Q: What surface of the target does the binder cover?

A: The target is a response regulatory domain-containing protein from Aquimarina. The binder, a 69-residue minibinder, lays its second and third helices across a largely hydrophobic helical face and neighboring loops, with charged residues around the rim. All structures and binding effects here are computed, not measured.

Q: These are the starting sequences.

Target: MMKKLKRFLLIDDSKATNFFNKTIIEKVQCVEEVFIAENGKQALEHIQSEIVPEIIFLDINMPVMDGWEFITEYQKLEDRYKGSIIILMLGTELSKEDQEKAERILEIKEYAQKMLTKEIVCKIVTKYFKSSELDSCSESYKKIL

Binder: NEPEKIGKKIGKKLYDENGKDIEKALEAVIDYVQPALKKIEKNKDKKDKKRQLKILEFIVAAFMALLKQ

The predicted pose of the binder on its target:
């Protein structure tokens, strides 16, 4: 049985998207806690804690502090807070300008569609963490296909 | 708008078909939405992809609204 990760952070202002994505992540059973931030300020507060999220799922289009502003502030944090794998969540294709902007940001490791599948969660966890023994990921992948 | 009307209709249908069993209704929503997301991932038509994603978002939103009643 695989050791679970400690914390993921969902950064999205949509309550429906957060509810769905948290439910999917919980069903994969790869992480102990899923925290939600509805804006960039809340996100920075969650990150500056004793448990830094292993994965951040970031939506760009948010009120108060959008995802680009969040990344700017995140880059200013102390190194101990900057170990997360950041996944950029896309509801629509980025504009050419935004695509070029994202390509220059080293902290963004992956892109994913805004609504998660169990397969996408498993793919990310397996790629960036030593979790090839996660049985629920193997089972989900086979059943979905 | 059309995606909202479609999503609300499907979300309500999935909720009603599973009665007051919230966990069964949630599983039905997941079982509907997950395969649809995989099809959308393979869809090369950007406008249709966006429309389909919106429908799925509204299914979830409608389901959440029913849970709060």
């Amino acid at each position: 049985m695989m050791k679970k990760l400690k914390r993921f952070l969902l950064i999205d202002d949509s309550k429906a998207t957060n509810f769905f994505n948290k439910t999917i992540i919980e069903k994969v059973q790869c992480v102990e806690e899923v925290f939600i931030a509805e804006n960039g300020k809340q996100a920075l507060e969650h990150i500056q804690s004793e448990i830094v999220p292993e994965i951040i799922f970031l939506d760009i289009n948010m009120p108060v502090m959008d995802g680009w502003e969040f990344i700017t502030e995140y880059q200013k944090l102390e190194d101990r807070y900057k170990g997360s794998i950041i996944i950029l969540m896309l509801g629509t294709e980025l504009s050419k300008e935004d695509q070029e902007k994202a390509e220059r940001i080293l902290e963004i490791k992956e892109y994913a569609q805004k609504m998660l599948t169990k397969e996408i969660v498993c793919k990310i966890v397996t790629k960036y963490f030593k979790s090839s023994e996660l049985d629920s990921c193997s089972e989900s992948y086979k059943k979905i296909l | 708008n059309e995606p909202e009307k479609i999503g609300k209709k499907i979300g309500k249908k999935l909720y009603d078909e599973n009665g007051k069993d919230i966990e069964k209704a949630l599983e039905a929503v997941i079982d509907y939405v997950q395969p649809a997301l995989k099809k959308i991932e393979k869809n090369k038509d950007k406008k249709d992809k966006k429309r389909q994603l919106k429908i799925l978002e509204f299914i979830v939103a409608a389901f959440m609204a029913l849970l709060k009643q």

The first design is p.Glu41Ala, in the binder's second helix, where glutamate only grazes target Gln113 and Ile120. I only have budget for mutations predicted to improve binding. Does it qualify?

A: It qualifies; predicted binding goes up sharply. Ala41 just brushes target Gln113, so new contacts don't explain the gain. Alanine favors helices, and it may also help to remove a charge that has no partner. This design becomes the baseline.

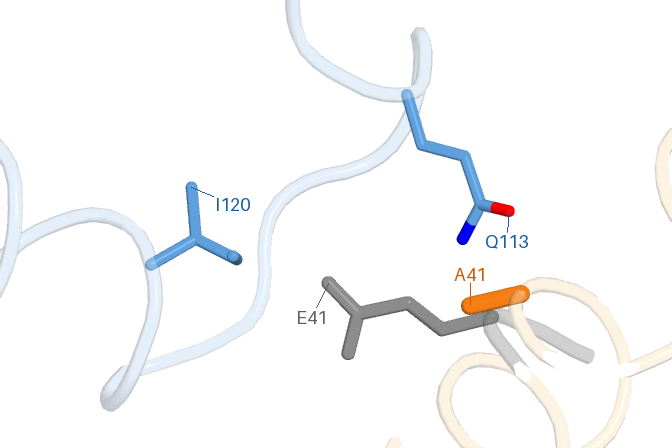
The p.Glu41Ala mutation beside target Gln113 and Ile120, with the old side chain gray, the new one orange and target residues blue. These views use one predicted model apiece and draw its polar contacts as dashes; some don't hold up in repeat predictions, and the text doesn't count them.

Q: In the third helix, Leu53 rests against target Gly91 and Met115, and Ala61 lightly touches target Ala16. Is p.Leu53Lys/p.Ala61Gly a predicted upgrade over the baseline?

A: No, it's a large predicted downgrade. Neither new residue keeps a steady contact, and the binder shifts, gaining some contacts while its Gln34 loses a hydrogen bond to the backbone of target Leu116. Lysine may suit the nonpolar site poorly and glycine may loosen the helix, but their effects can't be separated.

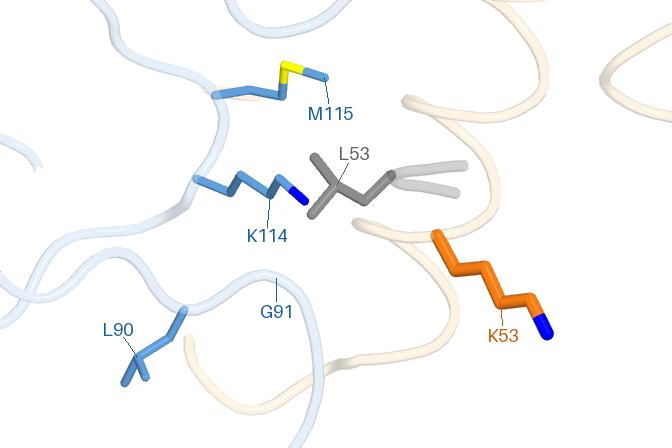
The p.Leu53Lys mutation with target Leu90, Gly91, Lys114 and Met115.

Q: Binder Lys46 lies against target Glu93 and forms a salt bridge with it. Assess whether p.Lys46Ile is likely to gain or lose affinity.

A: It is likely to lose affinity. Isoleucine still touches target Glu93 but cannot pair with its charge, which probably accounts for the loss. Lys46 stays.

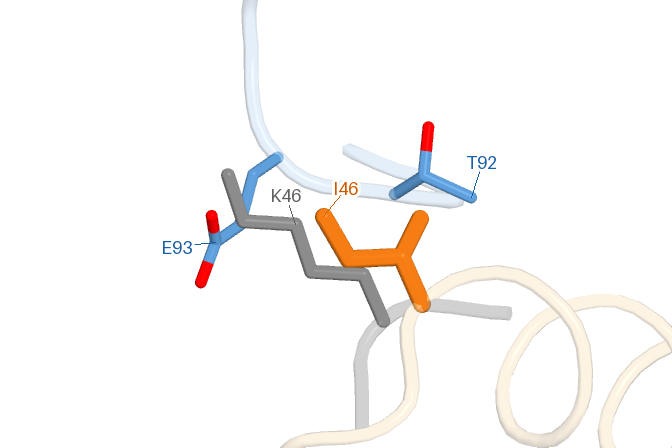
The p.Lys46Ile mutation with target Thr92 and Glu93.

Q: Binder Leu26 sits against target Phe19 and Thr23, and Leu53 against target Gly91 and Met115. Does p.Leu26Tyr/p.Leu53Ile bring about stronger predicted binding than the baseline?

A: No, predicted binding weakens greatly, and the binder can't be placed reliably. Tyrosine may be too bulky, or isoleucine's branch near the backbone may fit badly. Either could be responsible, and both leucines stay.

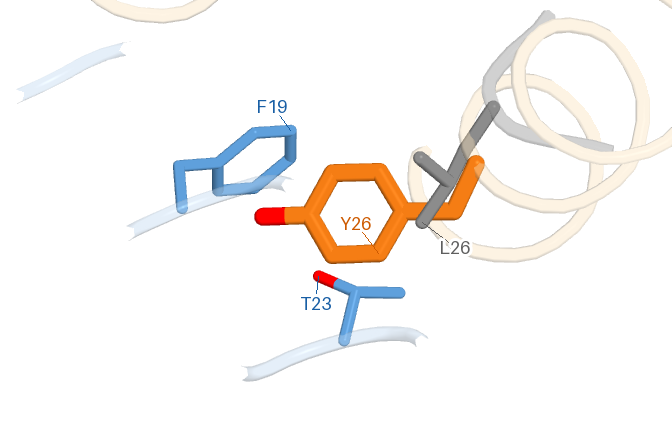
The p.Leu26Tyr mutation with target Phe19 and Thr23.

Q: Binder Ile30 contacts target Ile24 and Lys27, while Glu57 leans on target Met115. Does p.Ile30Arg/p.Glu57Arg qualify for my budget?

A: It doesn't; predicted binding goes far down, with no dependable bound arrangement. One arginine replaces a hydrophobic contact next to a target lysine, and the other reverses a charge. Repulsion and crowding are plausible, but this pair can't show which mutation matters.

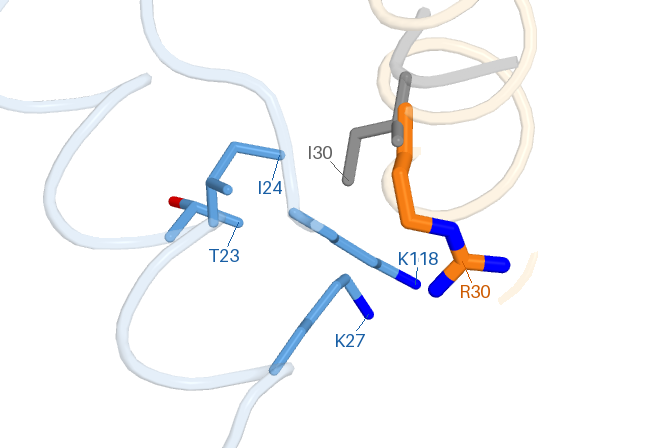
The p.Ile30Arg mutation, laid onto the earlier design's pose, with target Thr23, Ile24, Lys27 and Lys118.

Q: Binder Leu37 nestles against target Phe20, Met115 and Thr117, with a backbone hydrogen bond to target Gln113. Its neighbor Lys38 forms a salt bridge with target Glu119. Is p.Leu37Asp/p.Lys38Glu an upgrade?

A: No, it's a steep downgrade in the predictions. Asp37 hydrogen-bonds to target Gln113 and touches Met115, but gives up Phe20 and Thr117. Glu38 loses the salt bridge, and binder Gln34 and Leu56 lose contacts too. A new salt bridge from binder Glu57 to target Lys114 doesn't compensate. Putting charge on a hydrophobic patch and breaking an ion pair could both contribute.

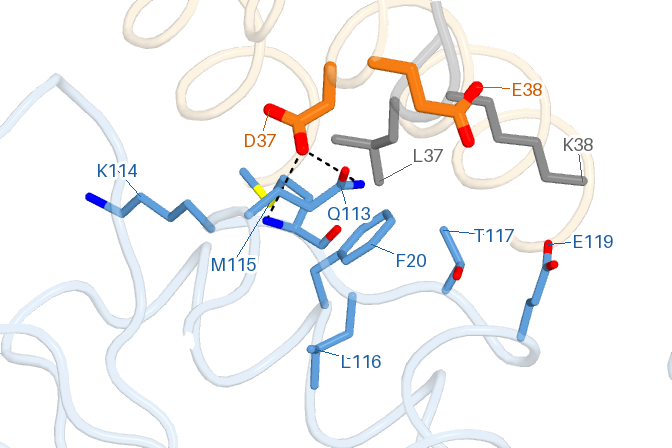
The p.Leu37Asp/p.Lys38Glu mutations with target Phe20, Gln113, Lys114, Met115, Leu116, Thr117 and Glu119.

Q: Phe58, in the binder's third helix, has no lasting contact with the target. Is p.Phe58Met likely to gain or lose affinity?

A: It is likely to gain affinity. Met58 makes no stable target contact either, so the interface offers no explanation. The flexible side chain might let the binder's own helices settle better. It joins Ala41 in the baseline.

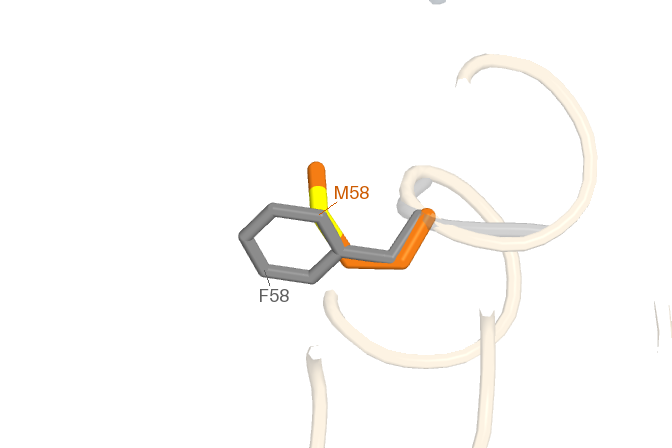
The p.Phe58Met mutation, with no target residue close enough to draw.

Q: Binder Glu27 forms a salt bridge with target Lys27. Does p.Glu27Tyr bring about stronger binding?

A: No, binding is predicted to weaken a great deal. Tyrosine only skims the target lysine. Small contacts appear elsewhere, but binder Leu37 and Leu53 lose their links to target Gln113. The missing charge pair is the likeliest cause, so Glu27 stays.

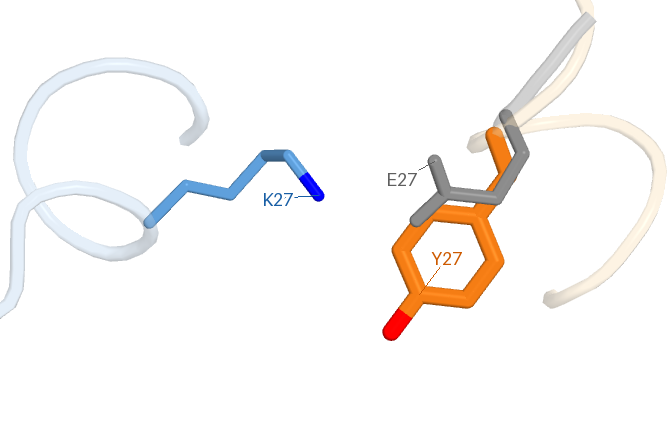
The p.Glu27Tyr mutation with target Lys27.

Q: Binder Ala61 just reaches target Ala16. Does p.Ala61Glu earn a place in my budget?

A: It doesn't; predicted binding drops heavily. Glutamate makes the same faint contact, so the contacts don't explain the drop. A larger, charged side chain may be awkward so near the interface, and the baseline keeps alanine.

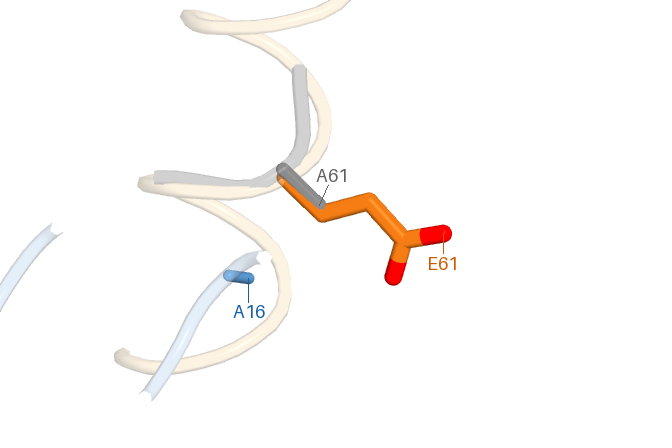
The p.Ala61Glu mutation with target Ala16.

Q: In the third helix, Lys50 grazes target Gly91, and Phe63 lies against target Phe19. Is p.Lys50Leu/p.Phe63Tyr an upgrade?

A: Yes, it's a predicted upgrade. Leu50 settles against target Gly91 and Thr92, Tyr63 keeps the aromatic contact with target Phe19, and binder Ala41 gains a backbone hydrogen bond to target Gln113. Closer packing against the loop is a plausible reason, though neither mutation can be credited alone. Both enter the baseline.

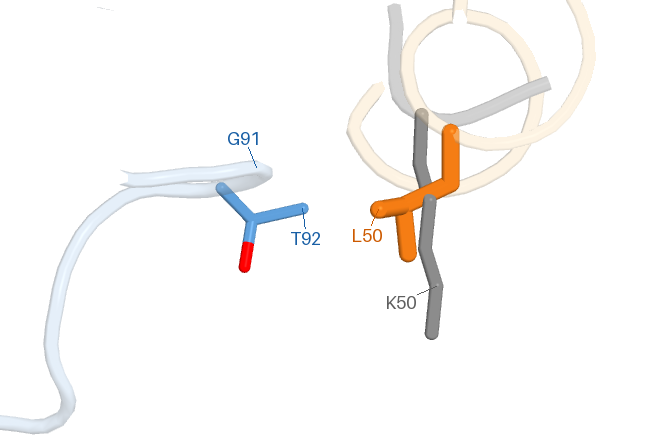
The p.Lys50Leu mutation with target Gly91 and Thr92.

Q: Val33, in the binder's second helix, presses against target Phe20. Assess p.Val33Leu for a gain or loss of affinity.

A: It is likely to lose a lot of affinity. Leucine still meets target Phe20, but binder Leu53 loses contact with target Gln113. The site may be too snug for a longer side chain.

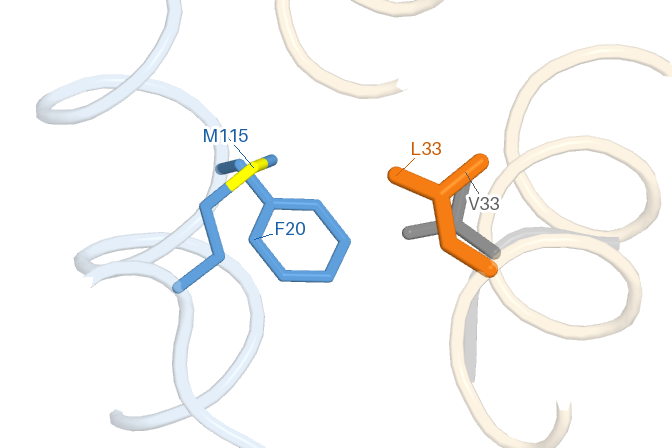
The p.Val33Leu mutation with target Phe20 and Met115.

Q: Does p.Val33Gln, at that same contact with target Phe20, bring about stronger binding than the baseline?

A: No, predicted binding is much weaker, and the binder's position becomes uncertain. Glutamine is polar, but like leucine it is also longer than valine. Together, the two results suggest a need for a compact nonpolar residue, so Val33 stays.

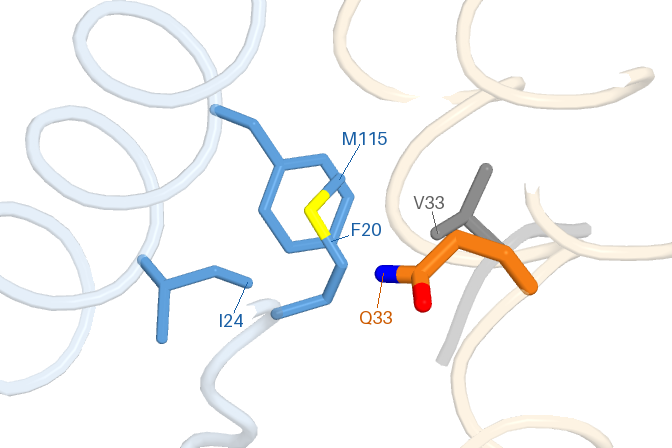
The p.Val33Gln mutation with target Phe20, Ile24 and Met115.

Q: Gln52, in the third helix, makes no consistent target contact. Does p.Gln52Leu qualify for the budget?

A: It doesn't; predicted binding falls steeply, and no trustworthy complex emerges. Target contacts can't explain this. Leucine might disturb how the binder's own helices fit together. Gln52 is kept.

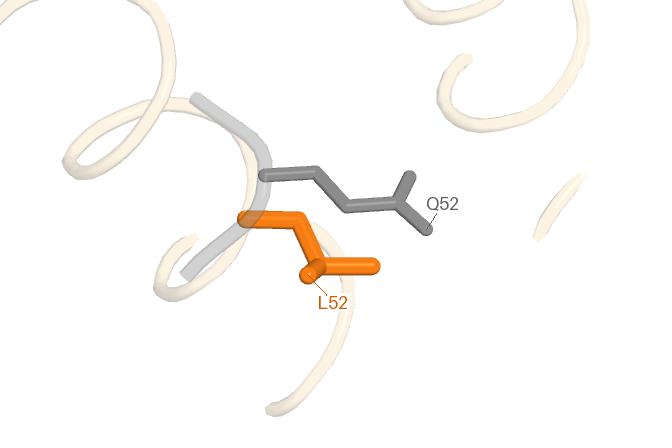
The p.Gln52Leu mutation, laid onto the earlier design's pose, with no target residue close enough to draw.

Q: In the current baseline, binder Glu57 hydrogen-bonds to target Ser14. Is p.Glu57Arg by itself an upgrade?

A: No, it's a major predicted downgrade, again without a reliable placement. Arginine can't accept a hydrogen bond as glutamate does, and it brings bulk and positive charge near target Lys114. It could therefore have been enough to spoil the earlier double mutation, though that doesn't clear p.Ile30Arg.

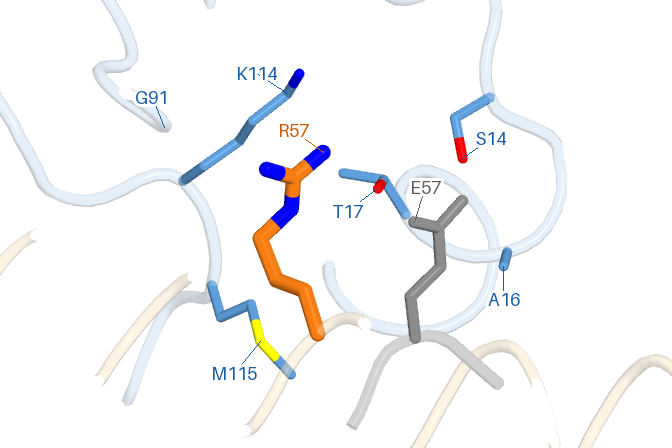
The p.Glu57Arg mutation with target Ser14, Ala16, Thr17, Gly91, Lys114 and Met115.

Q: Binder Gln34 touches target Ile24 and Thr117 and hydrogen-bonds to the backbone of target Leu116 and Lys118. Is p.Gln34Asn likely to gain or lose affinity?

A: It is likely to lose much of its affinity, and the bound arrangement is left unresolved. Asparagine has the same amide on a chain one carbon shorter, so it probably can't reach those backbone groups. Gln34 stays.

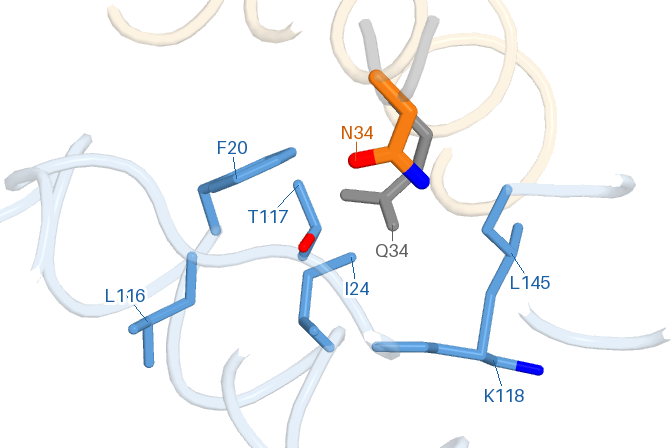
The p.Gln34Asn mutation with target Phe20, Ile24, Leu116, Thr117, Lys118 and Leu145.

Q: Ala65, near the end of the third helix, has no steady contact with the target. Does p.Ala65Glu bring about stronger binding?

A: No; predicted binding roughly matches the baseline. Glu65 also stays clear of the target, probably leaving its charge in solvent. Binder Ala41 loses its backbone hydrogen bond to target Gln113 at no evident cost. The mutation isn't carried forward.

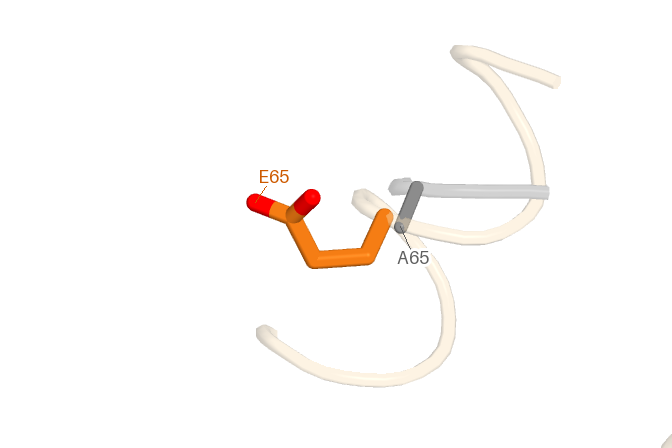
The p.Ala65Glu mutation, with no target residue close enough to draw.

Q: Which design is best overall?

A: The one carrying p.Glu41Ala/p.Lys50Leu/p.Phe58Met/p.Phe63Tyr. It is predicted to bind far better than the start, with a confidently modelled interface.

Final binder: NEPEKIGKKIGKKLYDENGKDIEKALEAVIDYVQPALKKIAKNKDKKDKLRQLKILEMIVAAYMALLKQ

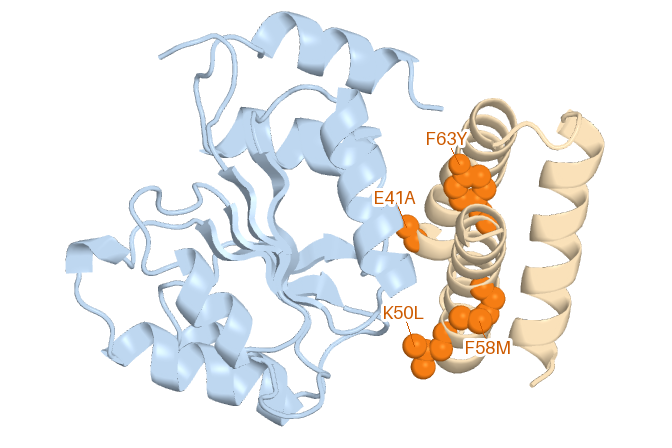
The whole final complex, with the target pale blue, the binder pale orange and the side chains that differ from the start as orange spheres.

Q: What does this target want from a binder?

A: The predictions favor a close-fitting hydrophobic center. Binder Leu26, Ile30, Val33, Leu37, Leu56, Val60, Tyr63, Met64 and Leu67 cover target Ala16, Phe19, Phe20, Ile24 and Met115, while binder Leu50 and Leu53 meet the loop at target Gly91. Among these, only position 33 is probed alone, and it prefers compact valine.

Around that center, they favor exact polar partners on the binder: full-length Gln34 for the target backbone, Glu57 for target Ser14, Glu27 for target Lys27 and Lys46 for target Glu93. Binder Lys38 also pairs with target Glu119, though it is never changed alone. Alanine is preferred to glutamate at binder positions 41 and 61, and away from the interface, Met58 and Gln52 matter for unclear reasons.

They argue against breaking salt bridges, adding charge or bulk to the hydrophobic center, shortening Gln34, or assuming that a residue out of contact with the target is free to change.